A binder for this site on a YdhG-like domain-containing protein has to cover exposed isoleucines and tryptophans while accommodating the arginines, lysines and aspartates around them. Burying nonpolar surface is generally favorable, but taking water from a charge is costly unless a partner replaces it.

Target sequence: MEVNEFMQKLEHPLKAEVEALRKIIREADPKIAERVKWNAPSYYYKLDMAAFNLRQTKFVQLILIFPKGLIKDTSGLLLGDWKDRREARFANMEEVRAKAPALKKVVREWVKLVEQTC

Starting nanobody: EVQLVESGGGVVQPGRSLRLSCAASGFTFDEYDMHWVRQAPGKGLEWIGNIDPFMDTDYNPSLKSLVTISRDDSTNTLYLQMNSLRAEDTAIYYCARKQFIDVNTSILYWGKGTLVTVSS

Here is the predicted structure of the unmutated complex.
């Protein structure tokens, strides 16, 4: 299923924010590809990088996956203490815009790390 | 429908090894963390370890030297290798799943379990 088709059928209170984040992630680095995985838009380059968790409806939850090591983040974007995953939260469009630079930086650093180790 | 079916249990002598299997169906296996948990008679649940879709494993520190978890995503099967079995390893052994990406839920879907009895 194409991600655009998935999004057309999606009922989510923060759908506009998900759409904005899709654009931000893909524009961060042209190597990032998009597919439907985990019942959500998901992002990868050689390895899985990120996926939305759309079961969460109070904010947009983006899960980032770090199979080649965690990335430094001084902005507070990346939350949690899991071994190889972190979450980013976006409560509204204002937060999407405010956090976009940090998200793009994490995506670019993720791609560099994967290229260095794959 | 989602099914997790454990097998390979039975009566085994102390010091022996045993491999348990968990056959999975009804879901996309490679989207899930898979766990092994056991419950000895009269005791609570004890987490043994897990294996994620990237084959990265994590183990209960007290069991790490005695167990190995593996998975075969082509056959939708989870395995538990147990070595140097002791009487205290007598338990019902369950496999369980948790969606890898869903970090907010502690809910695991559980199989029915397989009994391992370690008896001299």
């Amino acid at each position: 299923m194409e991600v655009n088709e998935f999004m057309q059928k999606l009922e989510h209170p923060l759908k506009a924010e998900v759409e904005a984040l899709r654009k931000i992630i893909r524009e961060a680095d042209p190597k990032i590809a998009e597919r439907v995985k985990w019942n959500a838009p998901s992002y990868y380059y050689k390895l899985d990088m990120a996926a939305f968790n759309l079961r969460q409806t109070k904010f947009v939850q983006l899960i980032l996956i770090f199979p080649k090591g965690l990335i430094k983040d001084t902005s507070g974007l990346l939350l949690g203490d899991w071994k190889d995953r972190r979450e980013a939260r976006f409560a509204n469009m204002e937060e999407v815009r405010a956090k976009a630079p940090a998200l793009k930086k994490v995506v670019r650093e993720w791609v560099k790390l994967v290229e260095q180790t794959c | 429908e989602v099914q997790l079916v454990e097998s390979g249990g039975g009566v085994v002598q102390p010091g022996r090894s045993l491999r348990l299997s968990c056959a999975a169906s009804g879901f996309t296996f490679d989207e899930y963390d898979m766990h092994w948990v056991r419950q000895a008679p009269g005791k609570g649940l004890e987490w043994i370890g897990n294996i994620d879709p990237f084959m990265d494993t994590d183990y209960n520190p007290s069991l790490k030297s005695l167990v190995t978890i593996s998975r075969d995503d082509s056959t939708n099967t989870l395995y538990l290798q147990m070595n140097s079995l002791r009487a205290e390893d007598t338990a019902i052994y369950y496999c369980a799943r948790k969606q890898f990406i869903d970090v907010n839920t502690s809910i695991l879907y559980w199989g029915k379990g397989t009994l391992v009895t370690v008896s001299s």

All structures and binding effects here are predicted by computation, and none is measured. Residues are numbered sequentially along each chain, without an antibody numbering scheme. Every swap is in the binder, and the starting nanobody is the first running best.

## Design 1: V103F

V103, in CDR3, rests against target I63 and W82. Carrying V103F, the binder is predicted to bind less well than the running best. No reliable pose emerges, but the ring may be too bulky for this spot.

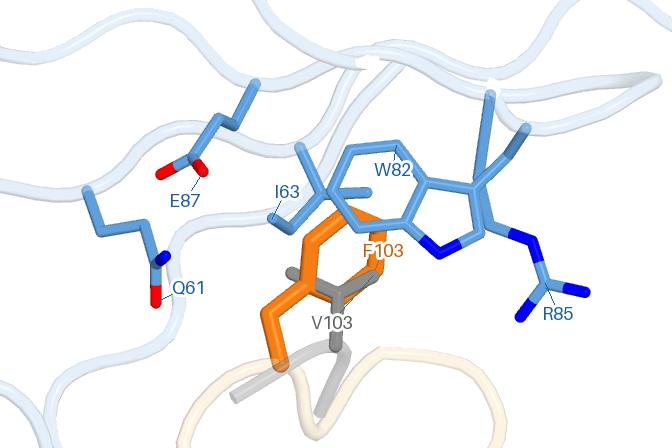
V103F near target I63 and W82, with the old side chain gray, the new one orange and target residues blue. Here and below, any dashes link polar atoms that lie close in one sampled model; the description keeps to bonds found in a majority of the models.

## Design 2: V103H

The same valine, against target I63 and W82, becomes histidine. V103H likely makes a looser binder than the running best. Its placement is uncertain; a larger, more polar side chain plausibly fits this nonpolar patch poorly.

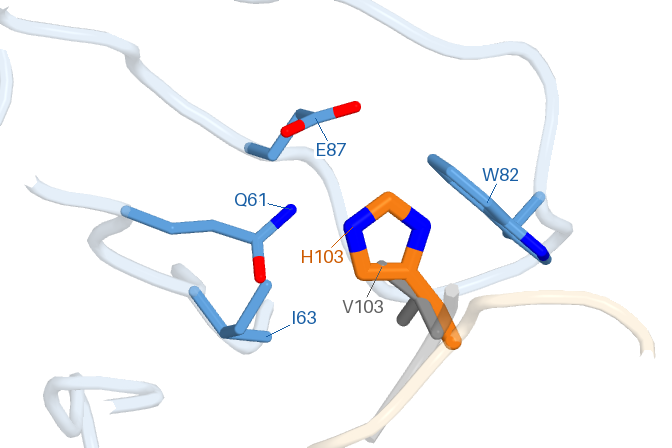
V103H beside target Q61, I63, W82 and E87.

## Design 3: F54H+F100L

F54 in CDR2 touches target I65. F100 in CDR3 lies against target W38, I65 and R85, its backbone hydrogen-bonding to that arginine. Under F54H+F100L, predicted binding is worse. The complex is not modelled with confidence. Lost aromatic packing could be responsible, though neither swap can be blamed alone.

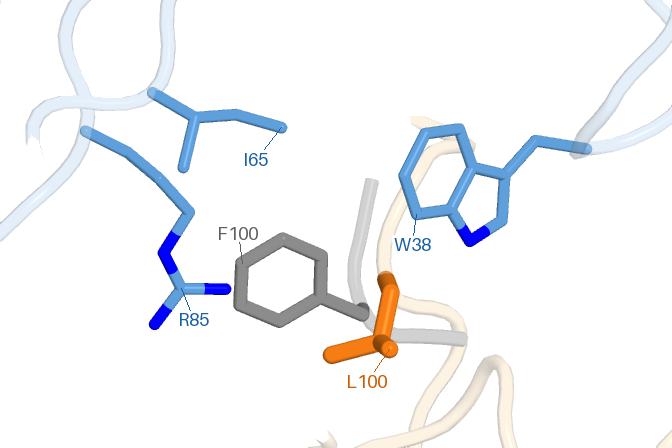
F100L, laid onto the earlier pose, with target W38, I65 and R85.

## Design 4: E31D+I107R

E31 in CDR1 touches target W38 and hydrogen-bonds to its backbone, while I107 in CDR3 has no steady contact. In this binder, E31D+I107R leaves predicted binding about the same, and the pair is not kept. D31 still touches W38 but loses the hydrogen bond, and R107 meets target R55, where charge repulsion may offset the added packing.

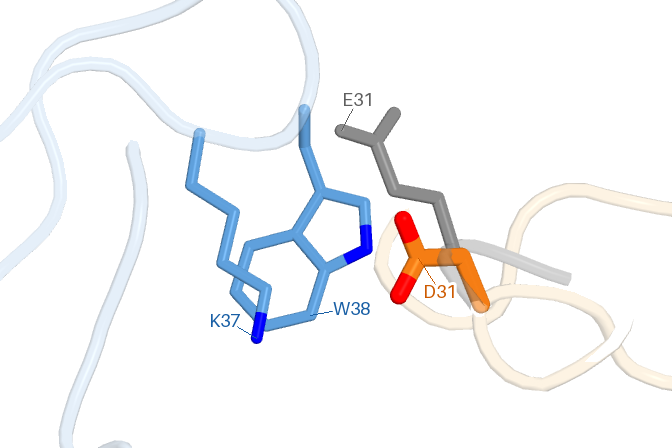
E31D beside target K37 and W38.

## Design 5: D102N

D102 in CDR3 hydrogen-bonds to target N53 and forms a salt bridge with target R55. The D102N mutant shows diminished binding in the prediction. Its contacts are uncertain, but asparagine is nearly the same size, which points to the missing charge.

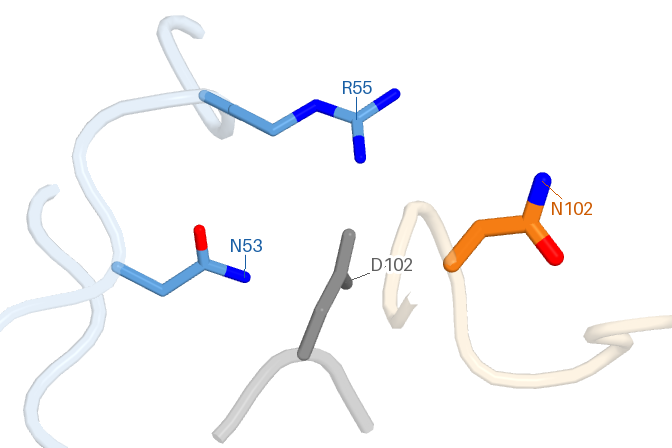
D102N, laid onto the earlier pose, with target N53 and R55.

## Design 6: F100Y

F100 sets its ring against target W38, I65 and R85. Carrying F100Y, the binder improves in predicted binding and becomes the running best. Tyrosine preserves the packing and the backbone bond to R85 while adding a hydrogen bond to target D84, the likely source of the gain. Elsewhere, binder E31 now touches target K37, binder Q99 meets W38, and binder D56 no longer sits close to the like charge of D84.

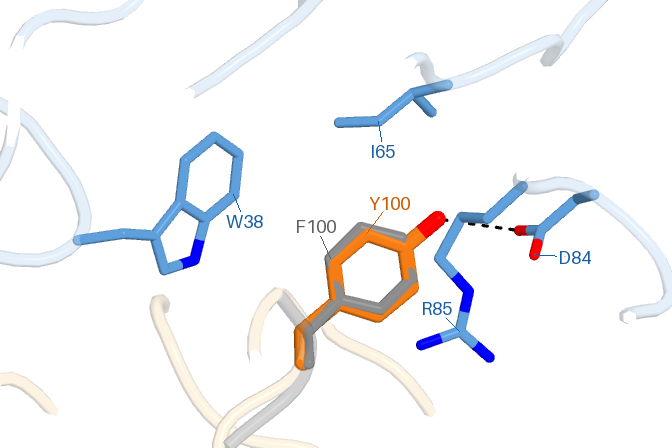
F100Y among target W38, I65, D84 and R85.

## Design 7: Q99D

Q99 in CDR3 leans on target W38. Q99D is predicted to make a far tighter binder, and joins F100Y in the running best. D99 lies against target R55 and forms a salt bridge with it. Binder D102 also gains packing against that arginine, and binder I101 against target N53. A second carboxylate at R55 probably helps seat the whole loop.

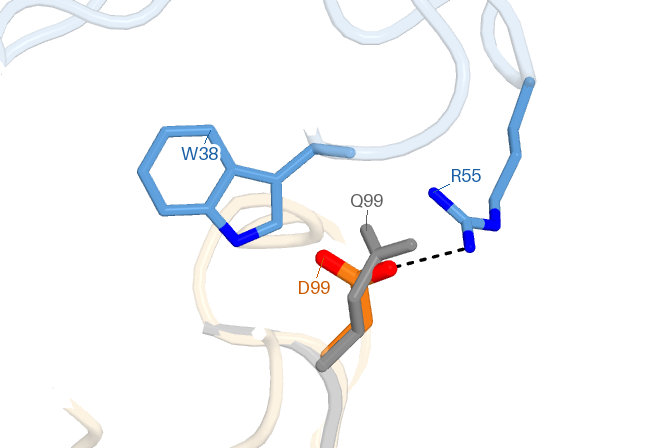
Q99D with target W38 and R55.

## Design 8: V103D

V103 still contacts target I63 and W82. Under V103D, computed binding is far worse. There is no dependable pose, but burying a charge against nonpolar side chains would be costly.

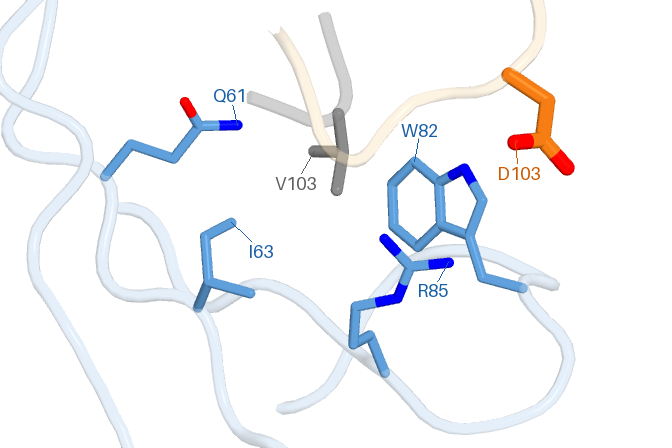
V103D, laid onto the earlier pose, near target I63 and W82.

## Design 9: E31Y

E31 touches target K37 and W38, hydrogen-bonding with the latter. In this binder, E31Y sharply reduces predicted binding. The tyrosine cannot be placed reliably. Since aspartate is tolerated alongside I107R, the position may prefer an acid or lack room for a ring.

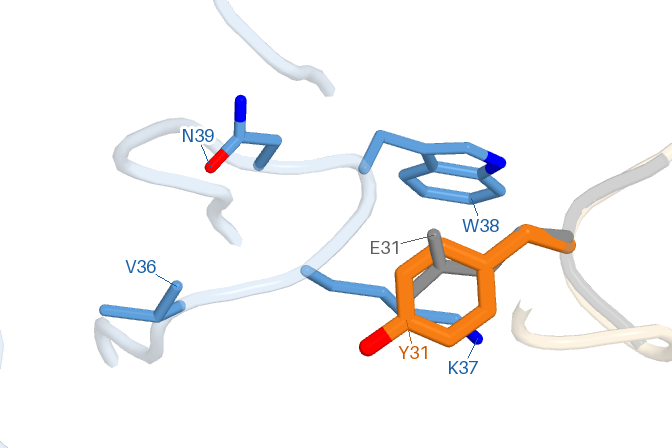
E31Y, laid onto the earlier pose, near target K37, W38 and N39.

## Design 10: D99P

D99 pairs with target R55. For the D99P mutant, modelled binding is diminished. Proline only grazes R55, and other contacts go too: the backbone bond from binder E31 to target W38, and the packing of binder I101 and D102 against target N53 and R55. Losing the salt bridge probably matters, and proline may also distort the loop.

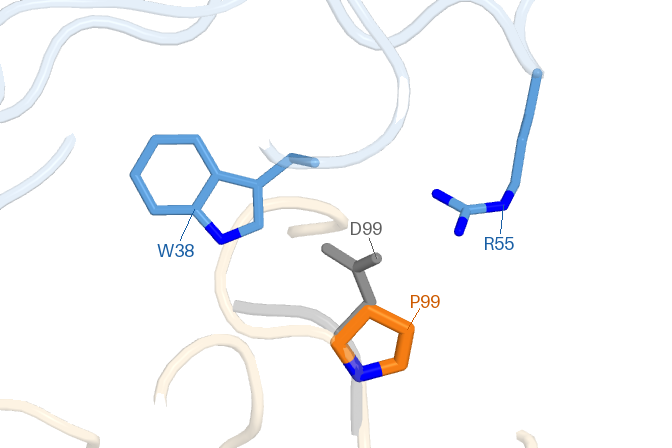
D99P with target W38 and R55.

## Design 11: D99E

The aspartate bridging to target R55 grows by one methylene. Carrying D99E, the binder is greatly impaired in predicted binding. No trustworthy pose results. The charge is unchanged, so reach and geometry appear to matter as well.

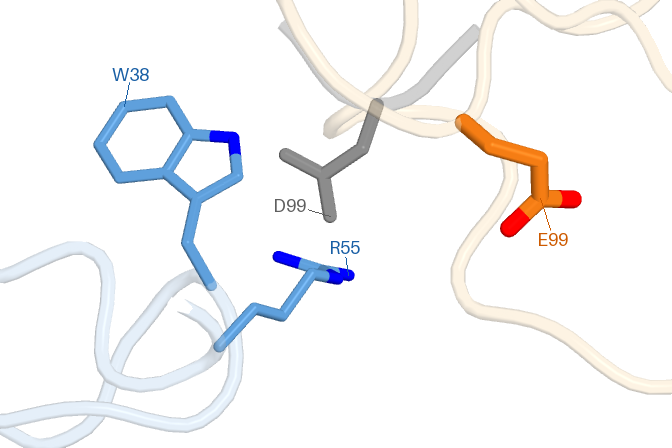
D99E, laid onto the earlier pose, with target W38 and R55.

## Design 12: Y100E

Y100 contacts target W38, I65 and R85 and hydrogen-bonds to target D84. Y100E is expected to make a far looser binder than the running best. Its contacts are unresolved, but glutamate removes the aromatic surface and could repel D84.

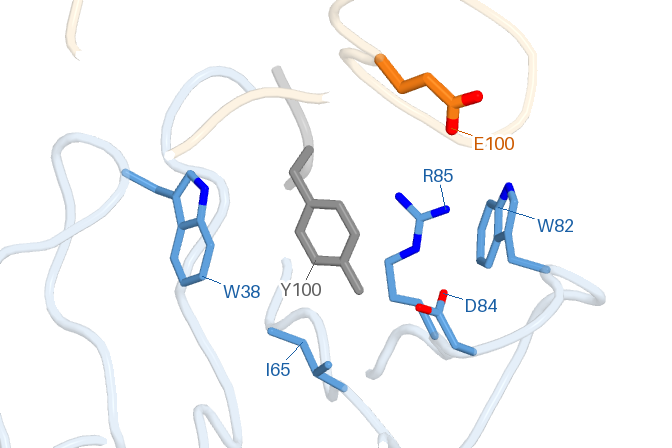
Y100E, laid onto the earlier pose, among target W38, I65, D84 and R85.

## Design 13: V103F

The valine against target I63 and W82 again becomes phenylalanine, now with D99 and Y100 present. Under V103F, predicted binding is far worse than for the running best. The pose is again uncertain, consistent with a size limit that the nearby swaps do not relieve.

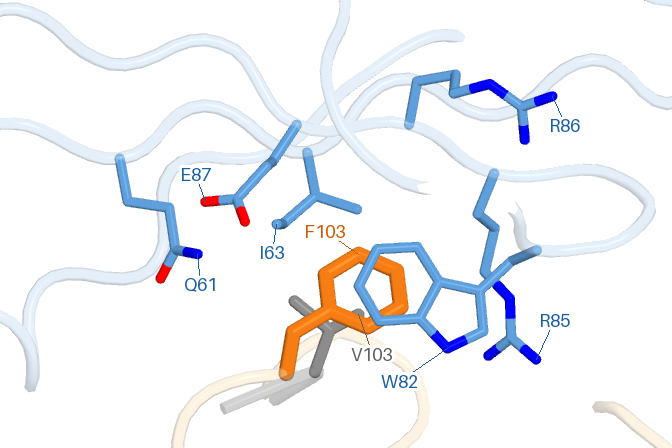
V103F near target Q61, I63, W82 and R85.

## Design 14: D33E+M55G

D33 in CDR1, salt-bridged to target R85 at the start, only brushes it in the running best. M55 in CDR2 has no lasting target contact. In this binder, D33E+M55G boosts predicted binding, and both swaps are carried forward. E33 forms a salt bridge with R85, while G55 makes no steady contact. Binder D56 loses its bridge to target K83, and binder D99 loses packing against target R55 but keeps the charge pair. Glutamate's longer reach is a plausible cause, although glycine may contribute through loop shape.

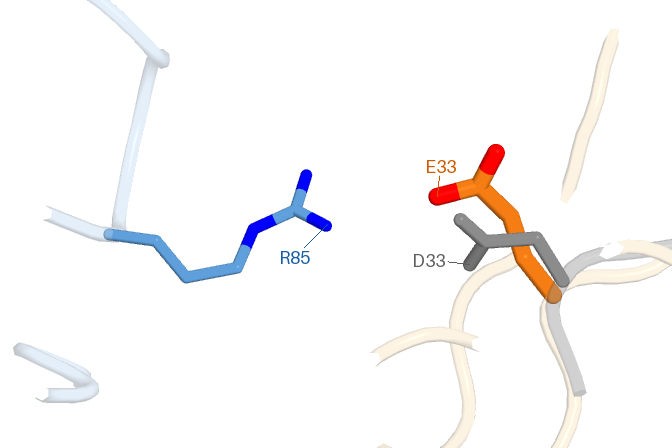
D33E beside target R85.

## Design 15: D52T+F54Y

In CDR2, D52 sits near the like charge of target D84, and F54 now touches target W38, D48 and I65. The D52T+F54Y mutant roughly preserves predicted binding, so the running best stands. T52 removes the charge conflict, and binder Y100 gains packing against D84. Y54 hydrogen-bonds to D48 and trades W38 for target P67. The contacts do not clearly explain why no gain follows.

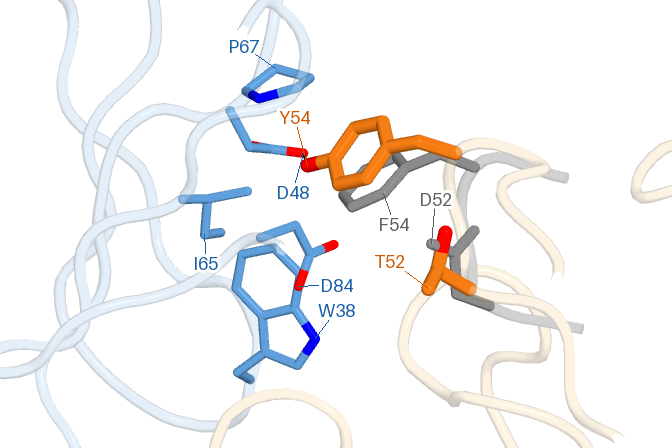
D52T+F54Y with target W38, D48, I65, P67 and D84.

## Design 16: D102G

D102 engages target N53 and R55. Carrying D102G, the binder is predicted to be severely impaired. No pose is reliable, but as with asparagine, the missing carboxylate is a likely cause, and glycine may also loosen the loop.

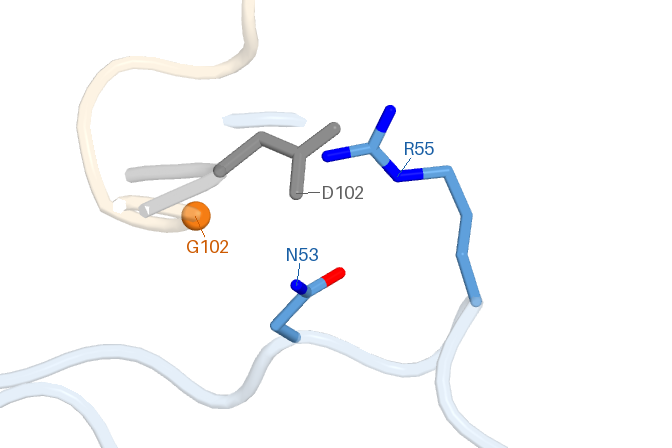
D102G, laid onto the earlier pose, with target N53 and R55.

## Design 17: D56T+V103A

D56 in CDR2 hardly reaches target K83, while V103 contacts target I63 and W82. D56T+V103A makes a far looser binder in the prediction. T56 has no steady contact, and A103 keeps W82 but loses I63. The hydrogen bonds from binder Y100 to target D84 and from binder N104 to target Q61 also disappear. Alanine may underfill the patch, though its effect cannot be separated from that of D56T.

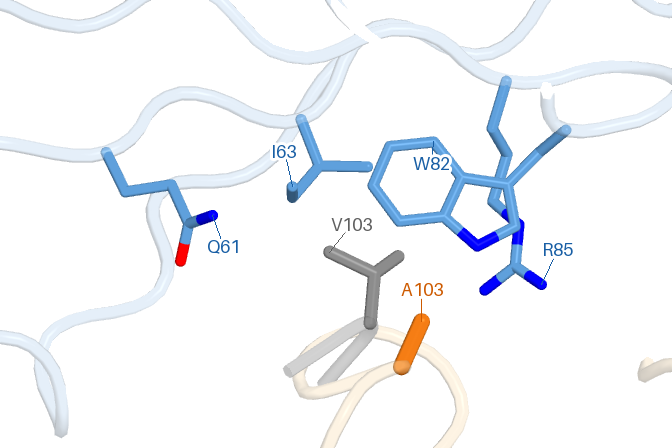
V103A with target Q61, I63, W82 and R85.

## The overall best

Design 14 ranks highest, carrying D33E+M55G+Q99D+F100Y. It is predicted to bind far better than the start, with a confidently modelled interface.

Its sequence: EVQLVESGGGVVQPGRSLRLSCAASGFTFDEYEMHWVRQAPGKGLEWIGNIDPFGDTDYNPSLKSLVTISRDDSTNTLYLQMNSLRAEDTAIYYCARKDYIDVNTSILYWGKGTLVTVSS

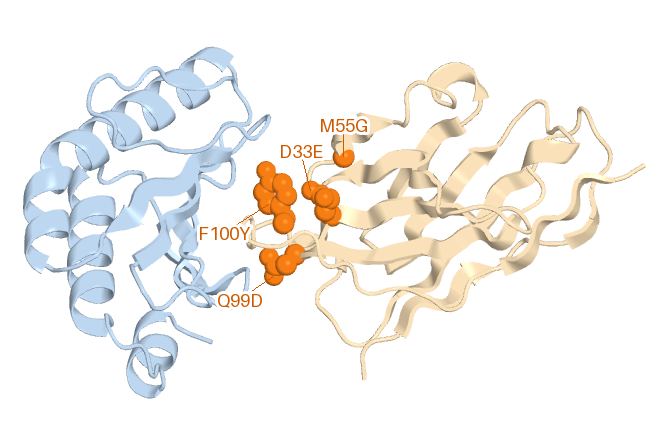
The whole final complex, with the target pale blue, the binder pale orange and side chains that differ from the start as orange spheres.

## What the target wants

The predictions favor a CDR3 that combines close nonpolar packing with well-placed acids. Aspartates at binder positions 99 and 102 pair with target R55. Tyrosine at 100 covers target W38, I65 and R85 while bonding to target D84, and a compact valine at 103 fits target I63 and W82. Binder I101, against the nonpolar patch, and N104, bonded to target Q61, complete this stretch, though neither is varied.

In CDR1, the models favor an acid at 31 beside target K37 and W38, and glutamate at 33 reaching target R85, the latter tested only together with glycine at 55. In CDR2, position 54 holds phenylalanine against target I65, with tyrosine tolerated alongside D52T.

The predictions argue against rings or a negative charge at 103, and possibly against shrinking it. They also disfavor tyrosine at 31, losing the aromatic ring at 100, and removing the acid at 99 or 102. At 99, even glutamate fares poorly, so side-chain length needs matching as carefully as charge.